Target, a Nudix hydrolase domain-containing protein: MSTPTLRPAARVITLDEHDRVLLLRYEDEAGGGFWATPGGSLEPGEDYARAAAREVREELGVDDVVLGPQVAIRSSDHLVGGRPVRQVERYYIARIPAAQVRSQDATQPDEIQGWCWWSLPELSASDQSVYPIGLGDLVAAYLTHGAPLRPLQLAG

Starting design, a 64-residue minibinder: MSARDEALELLKKIPADNYQARVVREMAENYPSEESLDEGQKEQFDFYVDTLKRVIKKMEEAAQ

Predicted structure:
Amino acid sequence: MSTPTLRPAARVITLDEHDRVLLLRYEDEAGGGFWATPGGSLEPGEDYARAAAREVREELGVDDVVLGPQVAIRSSDHLVGGRPVRQVERYYIARIPAAQVRSQDATQPDEIQGWCWWSLPELSASDQSVYPIGLGDLVAAYLTHGAPLRPLQLAG
Amino acid sequence: MSARDEALELLKKIPADNYQARVVREMAENYPSEESLDEGQKEQFDFYVDTLKRVIKKMEEAAQ
């Protein structure tokens, strides 16, 4: 069996002073939409922690973020052009006061359609597509128990 | 000296209520020894050292 090509990404579960979660809005070509945590693929030579910080700067306009613990990892295998790829996403907590997020100062390209702070009750009640799957439960566990000793493995 | 040990030494120079220092201190409490860190956490502590040095430099510049 061939070894899959690694596609690493860093994601940041961004919490404000009221324990709301910041999500970015994206639209697909069909006009449907989804919400996802800030983050993106690592650049060549970048480690996950620096990628996470860079993505927060680019997407949220926040410099000098200090990442908290990694709370989760998601790994999935799929084929790209018939070749095996392993997508690996590491999820970090960062606390950022809501007033510091400056979407108009962000340097991220135009694919992001908006952003919103979501409370845990809103995440639980929503029928919208939110990624990662199980985000509300993950955040609730973190707020209740703190960081796990080992990152939780999210369903592929 | 590990990055975790270096970060702890730098924390001694920063007020306890500083935002960056609070996060790094909580991380050090969650992972109380070098042996408790995986490679990603070692990378985080390396980045914390860079961050704390910037905080200290800004504090020293503000005191002039």
């Amino acid at each position: 069996m061939s070894t899959p090509t690694l596609r690493p990404a860093a994601r940041v579960i961004t919490l404000d002073e009221h324990d709301r979660v910041l999500l970015l809005r994206y639209e697909d070509e069909a006009g449907g939409g989804f919400w996802a945590t800030p983050g993106g693929s690592l650049e060549p030579g970048e480690d996950y922690a620096r990628a996470a910080a860079r993505e927060v700067r680019e997407e949220l306009g926040v410099d000098d973020v200090v990442l908290g613990p990694q709370v989760a990892i998601r790994s999935s295998d799929h084929l790209v052009g018939g070749r095996p790829v392993r997508q690996v996403e590491r999820y970090y907590i960062a606390r950022i006061p809501a007033a510091q997020v400056r979407s108009q100062d962000a340097t991220q390209p135009d694919e992001i359609q908006g952003w919103c702070w979501w409370s845990l009750p809103e995440l639980s009640a929503s029928d919208q597509s939110v990624y990662p799957i199980g985000l509300g439960d993950l955040v609730a566990a973190y707020l209740t128990h703190g960081a796990p000793l080992r990152p939780l493995q999210l369903a592929g | 000296m590990s990055a975790r040990d270096e970060a702890l030494e730098l924390l001694k120079k920063i007020p306890a209520d500083n935002y960056q220092a609070r996060v790094v201190r909580e991380m050090a409490e969650n992972y109380p020894s070098e042996e408790s860190l995986d490679e990603g956490q070692k990378e985080q502590f390396d980045f914390y050292v860079d961050t704390l040095k910037r905080v200290i430099k800004k504090m020293e510049e503000a005191a002039q």

The binder's second and third helices lay across the target's Val66–Pro69 loop, where exposed backbone offered hydrogen bonds. The third also met the target's helical Arg50 and Ala53 and its acidic Asp64. All structures and binding effects here were computed rather than measured, and may be mistaken.

## Step 1: F47W

The binder's Phe47, in helix 3, rested against the target's Arg50 and Ala53. F47W was computed to be strongly unfavorable. No reliable binding pose emerged, perhaps because the larger indole did not fit.

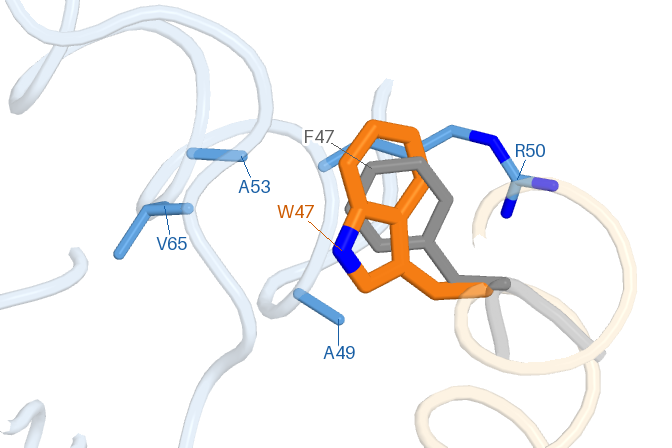
F47W near target Arg50 and Ala53, with the old side chain gray, the new one orange and target residues blue. In every panel, a dashed line is a polar contact in that particular model; some don't hold up in repeat predictions, and the text doesn't count them.

## Step 2: Y19R

Y19R replaced a helix 2 tyrosine that touched target Val66 and hydrogen-bonded to the Arg95 backbone. The change was computed to be unfavorable. Arg19 met target Pro97 instead, suggesting that a flexible, charged chain could not reproduce tyrosine's combination of ring and hydroxyl.

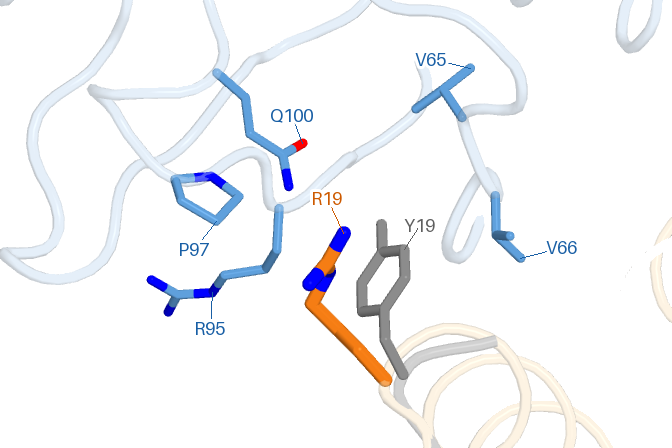
Y19R among target Val66, Arg95 and Pro97.

## Step 3: Y19A and D46Q

Y19A removed the same ring, while D46Q neutralized a helix 3 aspartate paired with target Arg50. Together they were computed to be strongly unfavorable, with no dependable pose. Either the lost packing or the lost charge could have been responsible.

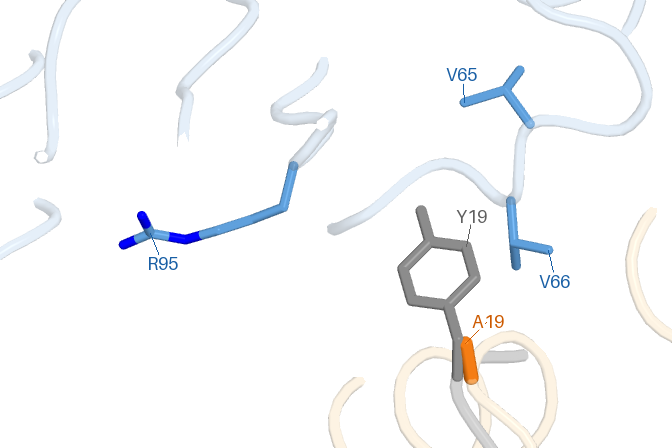
Y19A beside target Val66 and Arg95.

## Step 4: D46W

D46W put an indole in place of the binder's salt bridge from Asp46 to target Arg50. This was computed to be unfavorable. Trp46 only grazed the arginine, apparently a poor exchange for an ion pair.

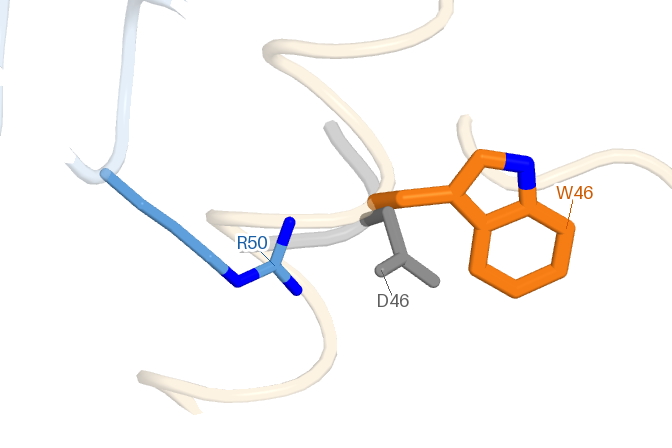
D46W next to target Arg50.

## Step 5: D46A and F47R

D46A and F47R altered neighbors that both engaged target Arg50, by charge and by packing respectively. The pair was computed to be unfavorable and left the pose uncertain. Removing an acid and adding a base may have repelled that arginine.

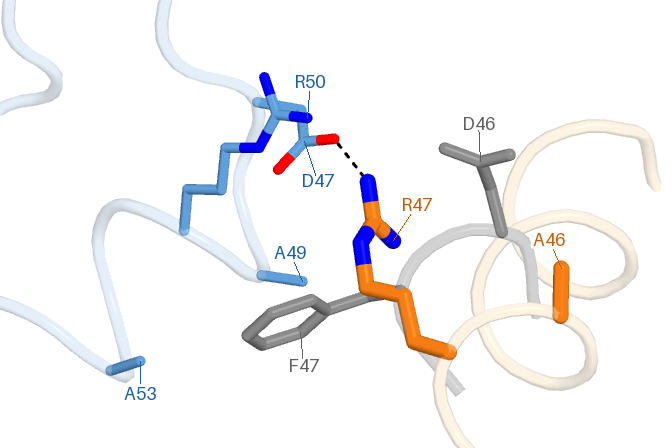
F47R and D46A near target Arg50 and Ala53.

## Step 6: Q20L, Q44N and F47L

The binder's Gln20 touched target Val66, Gln44 bonded to the Gly68 backbone and lay against Tyr92, and Phe47 covered Arg50 and Ala53. Combining Q20L, Q44N and F47L was computed to be strongly unfavorable. No credible pose remained. The shorter Asn44 may have fallen short of the backbone, although its effect was not isolated.

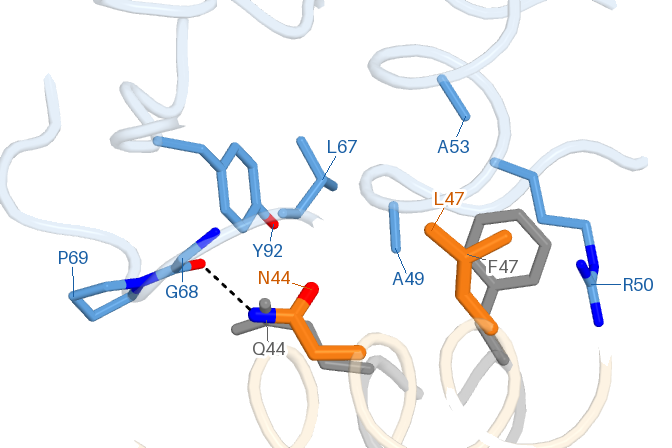
Q44N and F47L with target Arg50, Ala53, Gly68 and Tyr92.

## Step 7: M27F

The binder's Met27, in helix 2, lay over target Gly68 and Pro69. M27F was computed to be strongly favorable and became the running best. Phe27 sat against Pro69, plausibly because a rigid aromatic face suits a proline ring. Elsewhere, binder Gln41 and the Ser36 backbone gained hydrogen bonds to target Arg150, and Gln41 also reached the Leu149 backbone. Binder Tyr19 lost its bond to target Arg95, and binder Tyr48 left Val66.

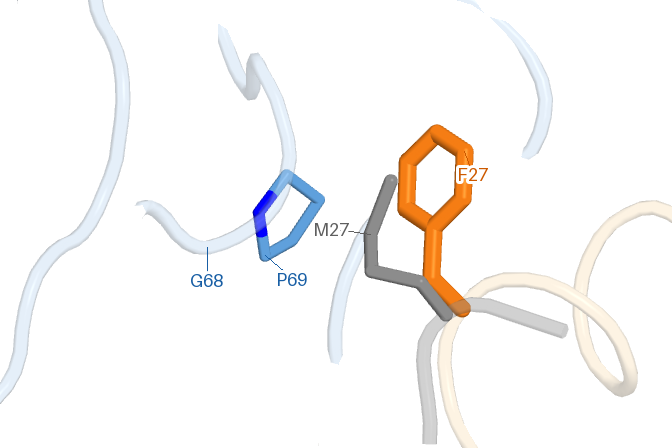
M27F over target Gly68 and Pro69.

## Step 8: D38V, Q41L and E43W

In the running best, Asp38 brushed target Arg150, Gln41 bonded to Leu149 and Arg150, and Glu43 bonded to the target's Tyr48 and Ala49 backbone near Asp47. Making all three hydrophobic with D38V, Q41L and E43W was computed to be strongly unfavorable. The pose became unreliable, possibly through loss of those side-chain hydrogen bonds.

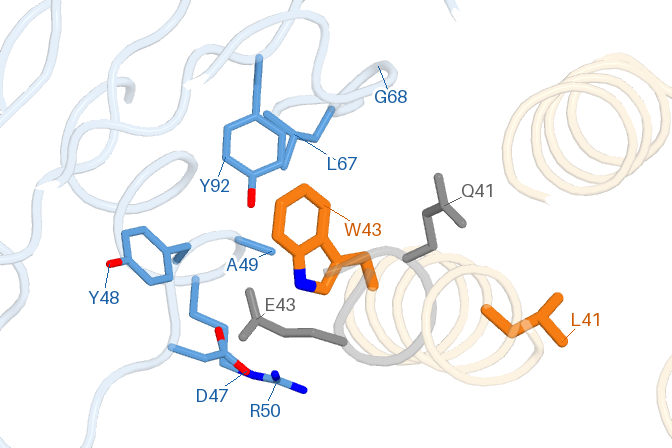
E43W and Q41L, overlaid on the earlier pose, with target Asp47, Tyr48, Ala49 and Tyr92.

## Step 9: Y31H and F47M

Y31H changed a loop tyrosine that bonded to the target's Pro148 backbone and touched Leu149. F47M changed the ring now contacting target Ala49, Arg50, Ala53 and Leu67. The combination was computed to be strongly unfavorable, yielding no trustworthy pose. Packing may have suffered at either site.

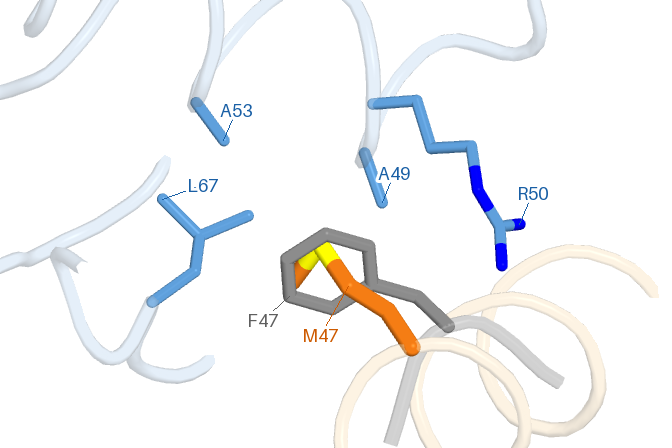
F47M among target Ala49, Arg50, Ala53 and Leu67.

## Step 10: E43H and Q44L

Binder Glu43 bonded to the target backbone despite the nearby like charge of Asp47, and Gln44 bonded to Gly68. E43H with Q44L was computed to be strongly unfavorable. No convincing pose was found. Leucine cannot replace an amide's hydrogen bond, which may have outweighed any relief of repulsion.

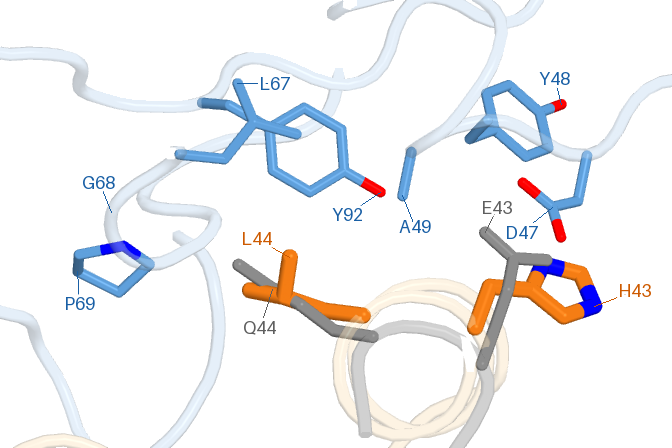
Q44L and E43H near target Asp47, Gly68 and Tyr92.

## Step 11: A7V, I14V and R25K

A7V in helix 1, I14V in the following loop and R25K in helix 2 involved residues without steady target contact. They were computed to be roughly neutral and were not kept. The replacements likewise made no lasting contact, which probably explained the indifference.

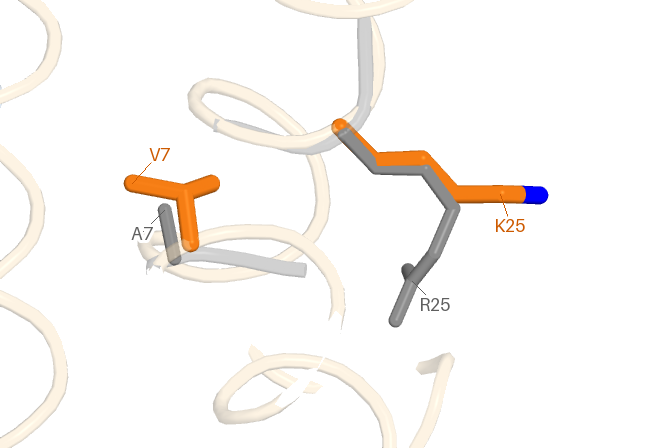
A7V and R25K, with no target residue close enough to draw.

## Step 12: N30V

The binder's Asn30, in helix 2, skimmed target Ala147, Pro148 and Leu149. N30V was computed to be about neutral, leaving the running best unchanged. Val30 remained only marginally in contact, so it presumably added little.

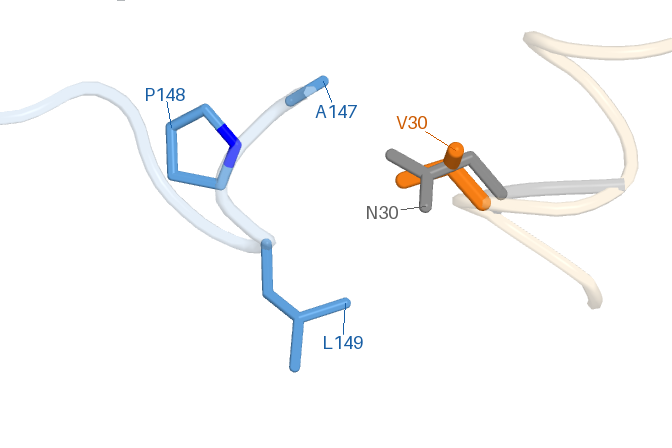
N30V beside target Ala147, Pro148 and Leu149.

## Step 13: F47L

F47L alone shrank the side chain lying against target Ala49, Arg50, Ala53 and Leu67. It was computed to be unfavorable. Leu47 no longer reached Ala53, binder Gln41 lost its bonds to Leu149 and Arg150, and Glu43 lost its bond to target Tyr48. In this setting, leucine seemed to underfill the site.

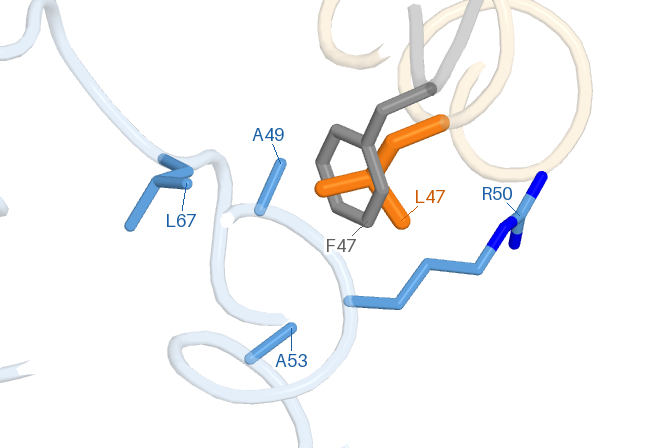
F47L among target Ala49, Arg50, Ala53 and Leu67.

## Step 14: Q44V and R54E

Q44V removed the amide bonded to target Gly68, and R54E reversed a helix 3 charge paired with target Asp64. The result was computed to be strongly unfavorable, without a reliable pose. A missing hydrogen bond and repulsion between acids were both plausible causes.

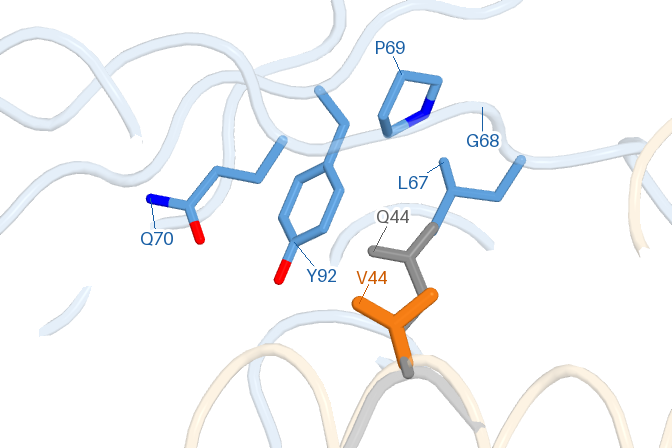
Q44V, overlaid on the earlier pose, near target Gly68 and Tyr92.

## Step 15: S36L and D38E

In the binder loop before helix 3, Ser36 bonded through its backbone to target Arg150, while Asp38 hardly reached Arg150 and Pro151. S36L with D38E was computed to be favorable, and both were carried forward. Leu36 kept the backbone bond and Glu38 formed a salt bridge with Arg150. Binder Tyr31 gained a bond to the Leu149 backbone, while Gln41 lost its bonds to Leu149 and Arg150. Glutamate's extra reach may have helped, but neither change was tested alone.

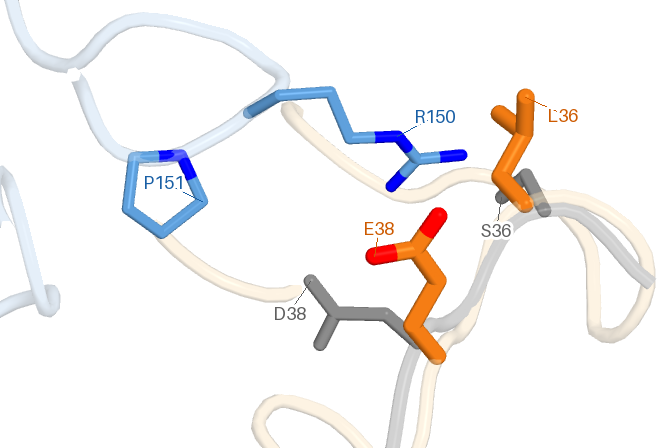
D38E and S36L beside target Arg150 and Pro151.

## Step 16: E43W, Q44Y and Y48Q

Binder Glu43 now also paired with target Arg90, while Gln44 and Tyr48 bonded to the backbone of target Gly68 and Leu67 respectively. E43W, Q44Y and Y48Q together were computed to be strongly unfavorable. No dependable pose resulted; the adjacent new rings may have crowded the interface while disrupting its polar contacts.

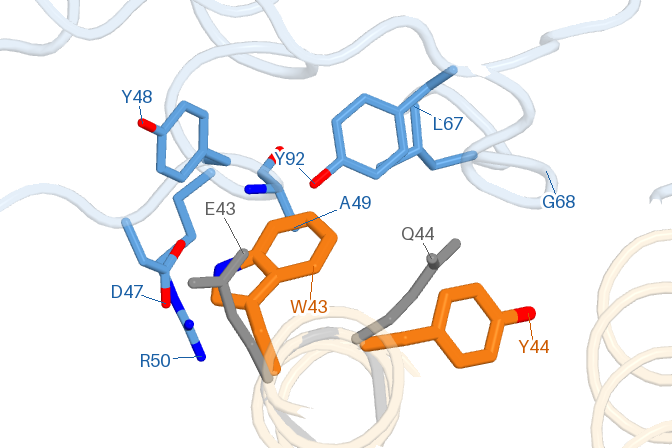
E43W and Q44Y, overlaid on the earlier pose, near target Asp47, Gly68 and Tyr92.

## Step 17: N30V, F47L and Y48N

Binder Asn30 grazed target Ala147 and Leu149, Phe47 filled the site by Ala53, and Tyr48 bonded to the Leu67 backbone. N30V, F47L and Y48N were computed to be favorable together and became the running best.

The pose shifted. Val30 settled against target Pro69 and Ala147, Leu47 retained phenylalanine's partners, and Asn48 kept the Leu67 bond while touching Val66. Binder Tyr19 left Val66 and bonded to the backbone of target Leu15 and Asp16, while Leu36 lost its Arg150 bond. Since N30V had been neutral and F47L unfavorable alone, the smaller Asn48 may have allowed a seating that suited them, though Y48N was never isolated.

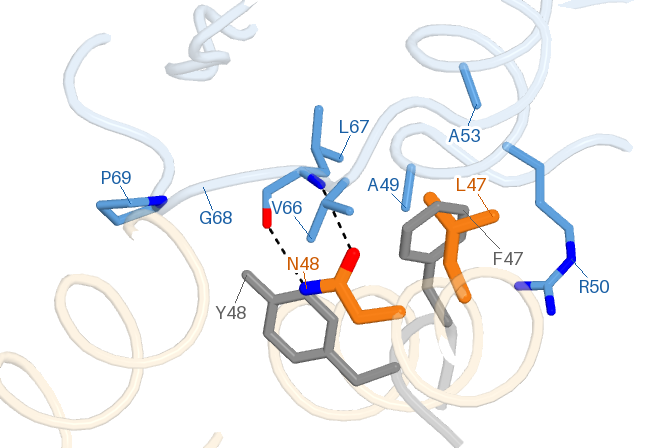
F47L and Y48N near target Arg50, Ala53, Val66 and Leu67.

## The resulting design

The best design carried M27F, N30V, S36L, D38E, F47L and Y48N. It was predicted to bind far better than the start, with a confidently modelled interface.

Final sequence: MSARDEALELLKKIPADNYQARVVREFAEVYPSEELLEEGQKEQFDLNVDTLKRVIKKMEEAAQ

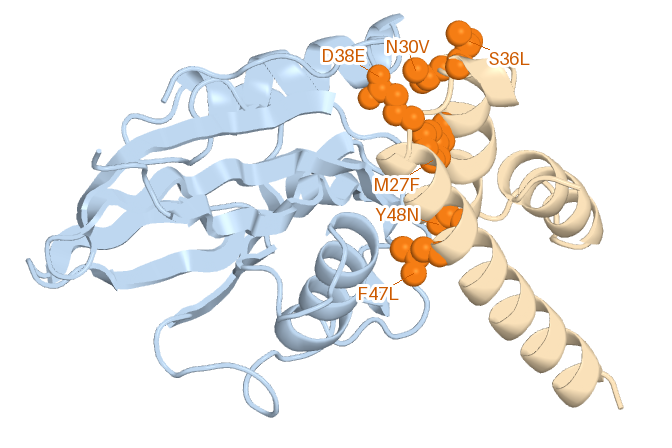
The final complex, with the target pale blue, the binder pale orange and side chains differing from the start as orange spheres.

## What the target wants

The predictions favored an aromatic ring at binder position 27 against target Pro69, the clearest single gain, and tyrosine at 19 near target Arg95. Position 47 suited a hydrophobic side chain by target Ala53: phenylalanine originally, and leucine only alongside Val30 and Asn48. Binder Gln44, Asn48 and Tyr31 supplied hydrogen bonds to the target backbone. Every variant replacing Gln44 fared much worse, though always with other changes.

The favored designs also matched charges, with binder acids facing target Arg50, and binder Arg54 and Lys58 facing target Asp64. The predictions argued against tryptophan at 46 or 47, arginine at 19, and combinations that traded hydrogen-bonding or ion-paired side chains for hydrophobic ones.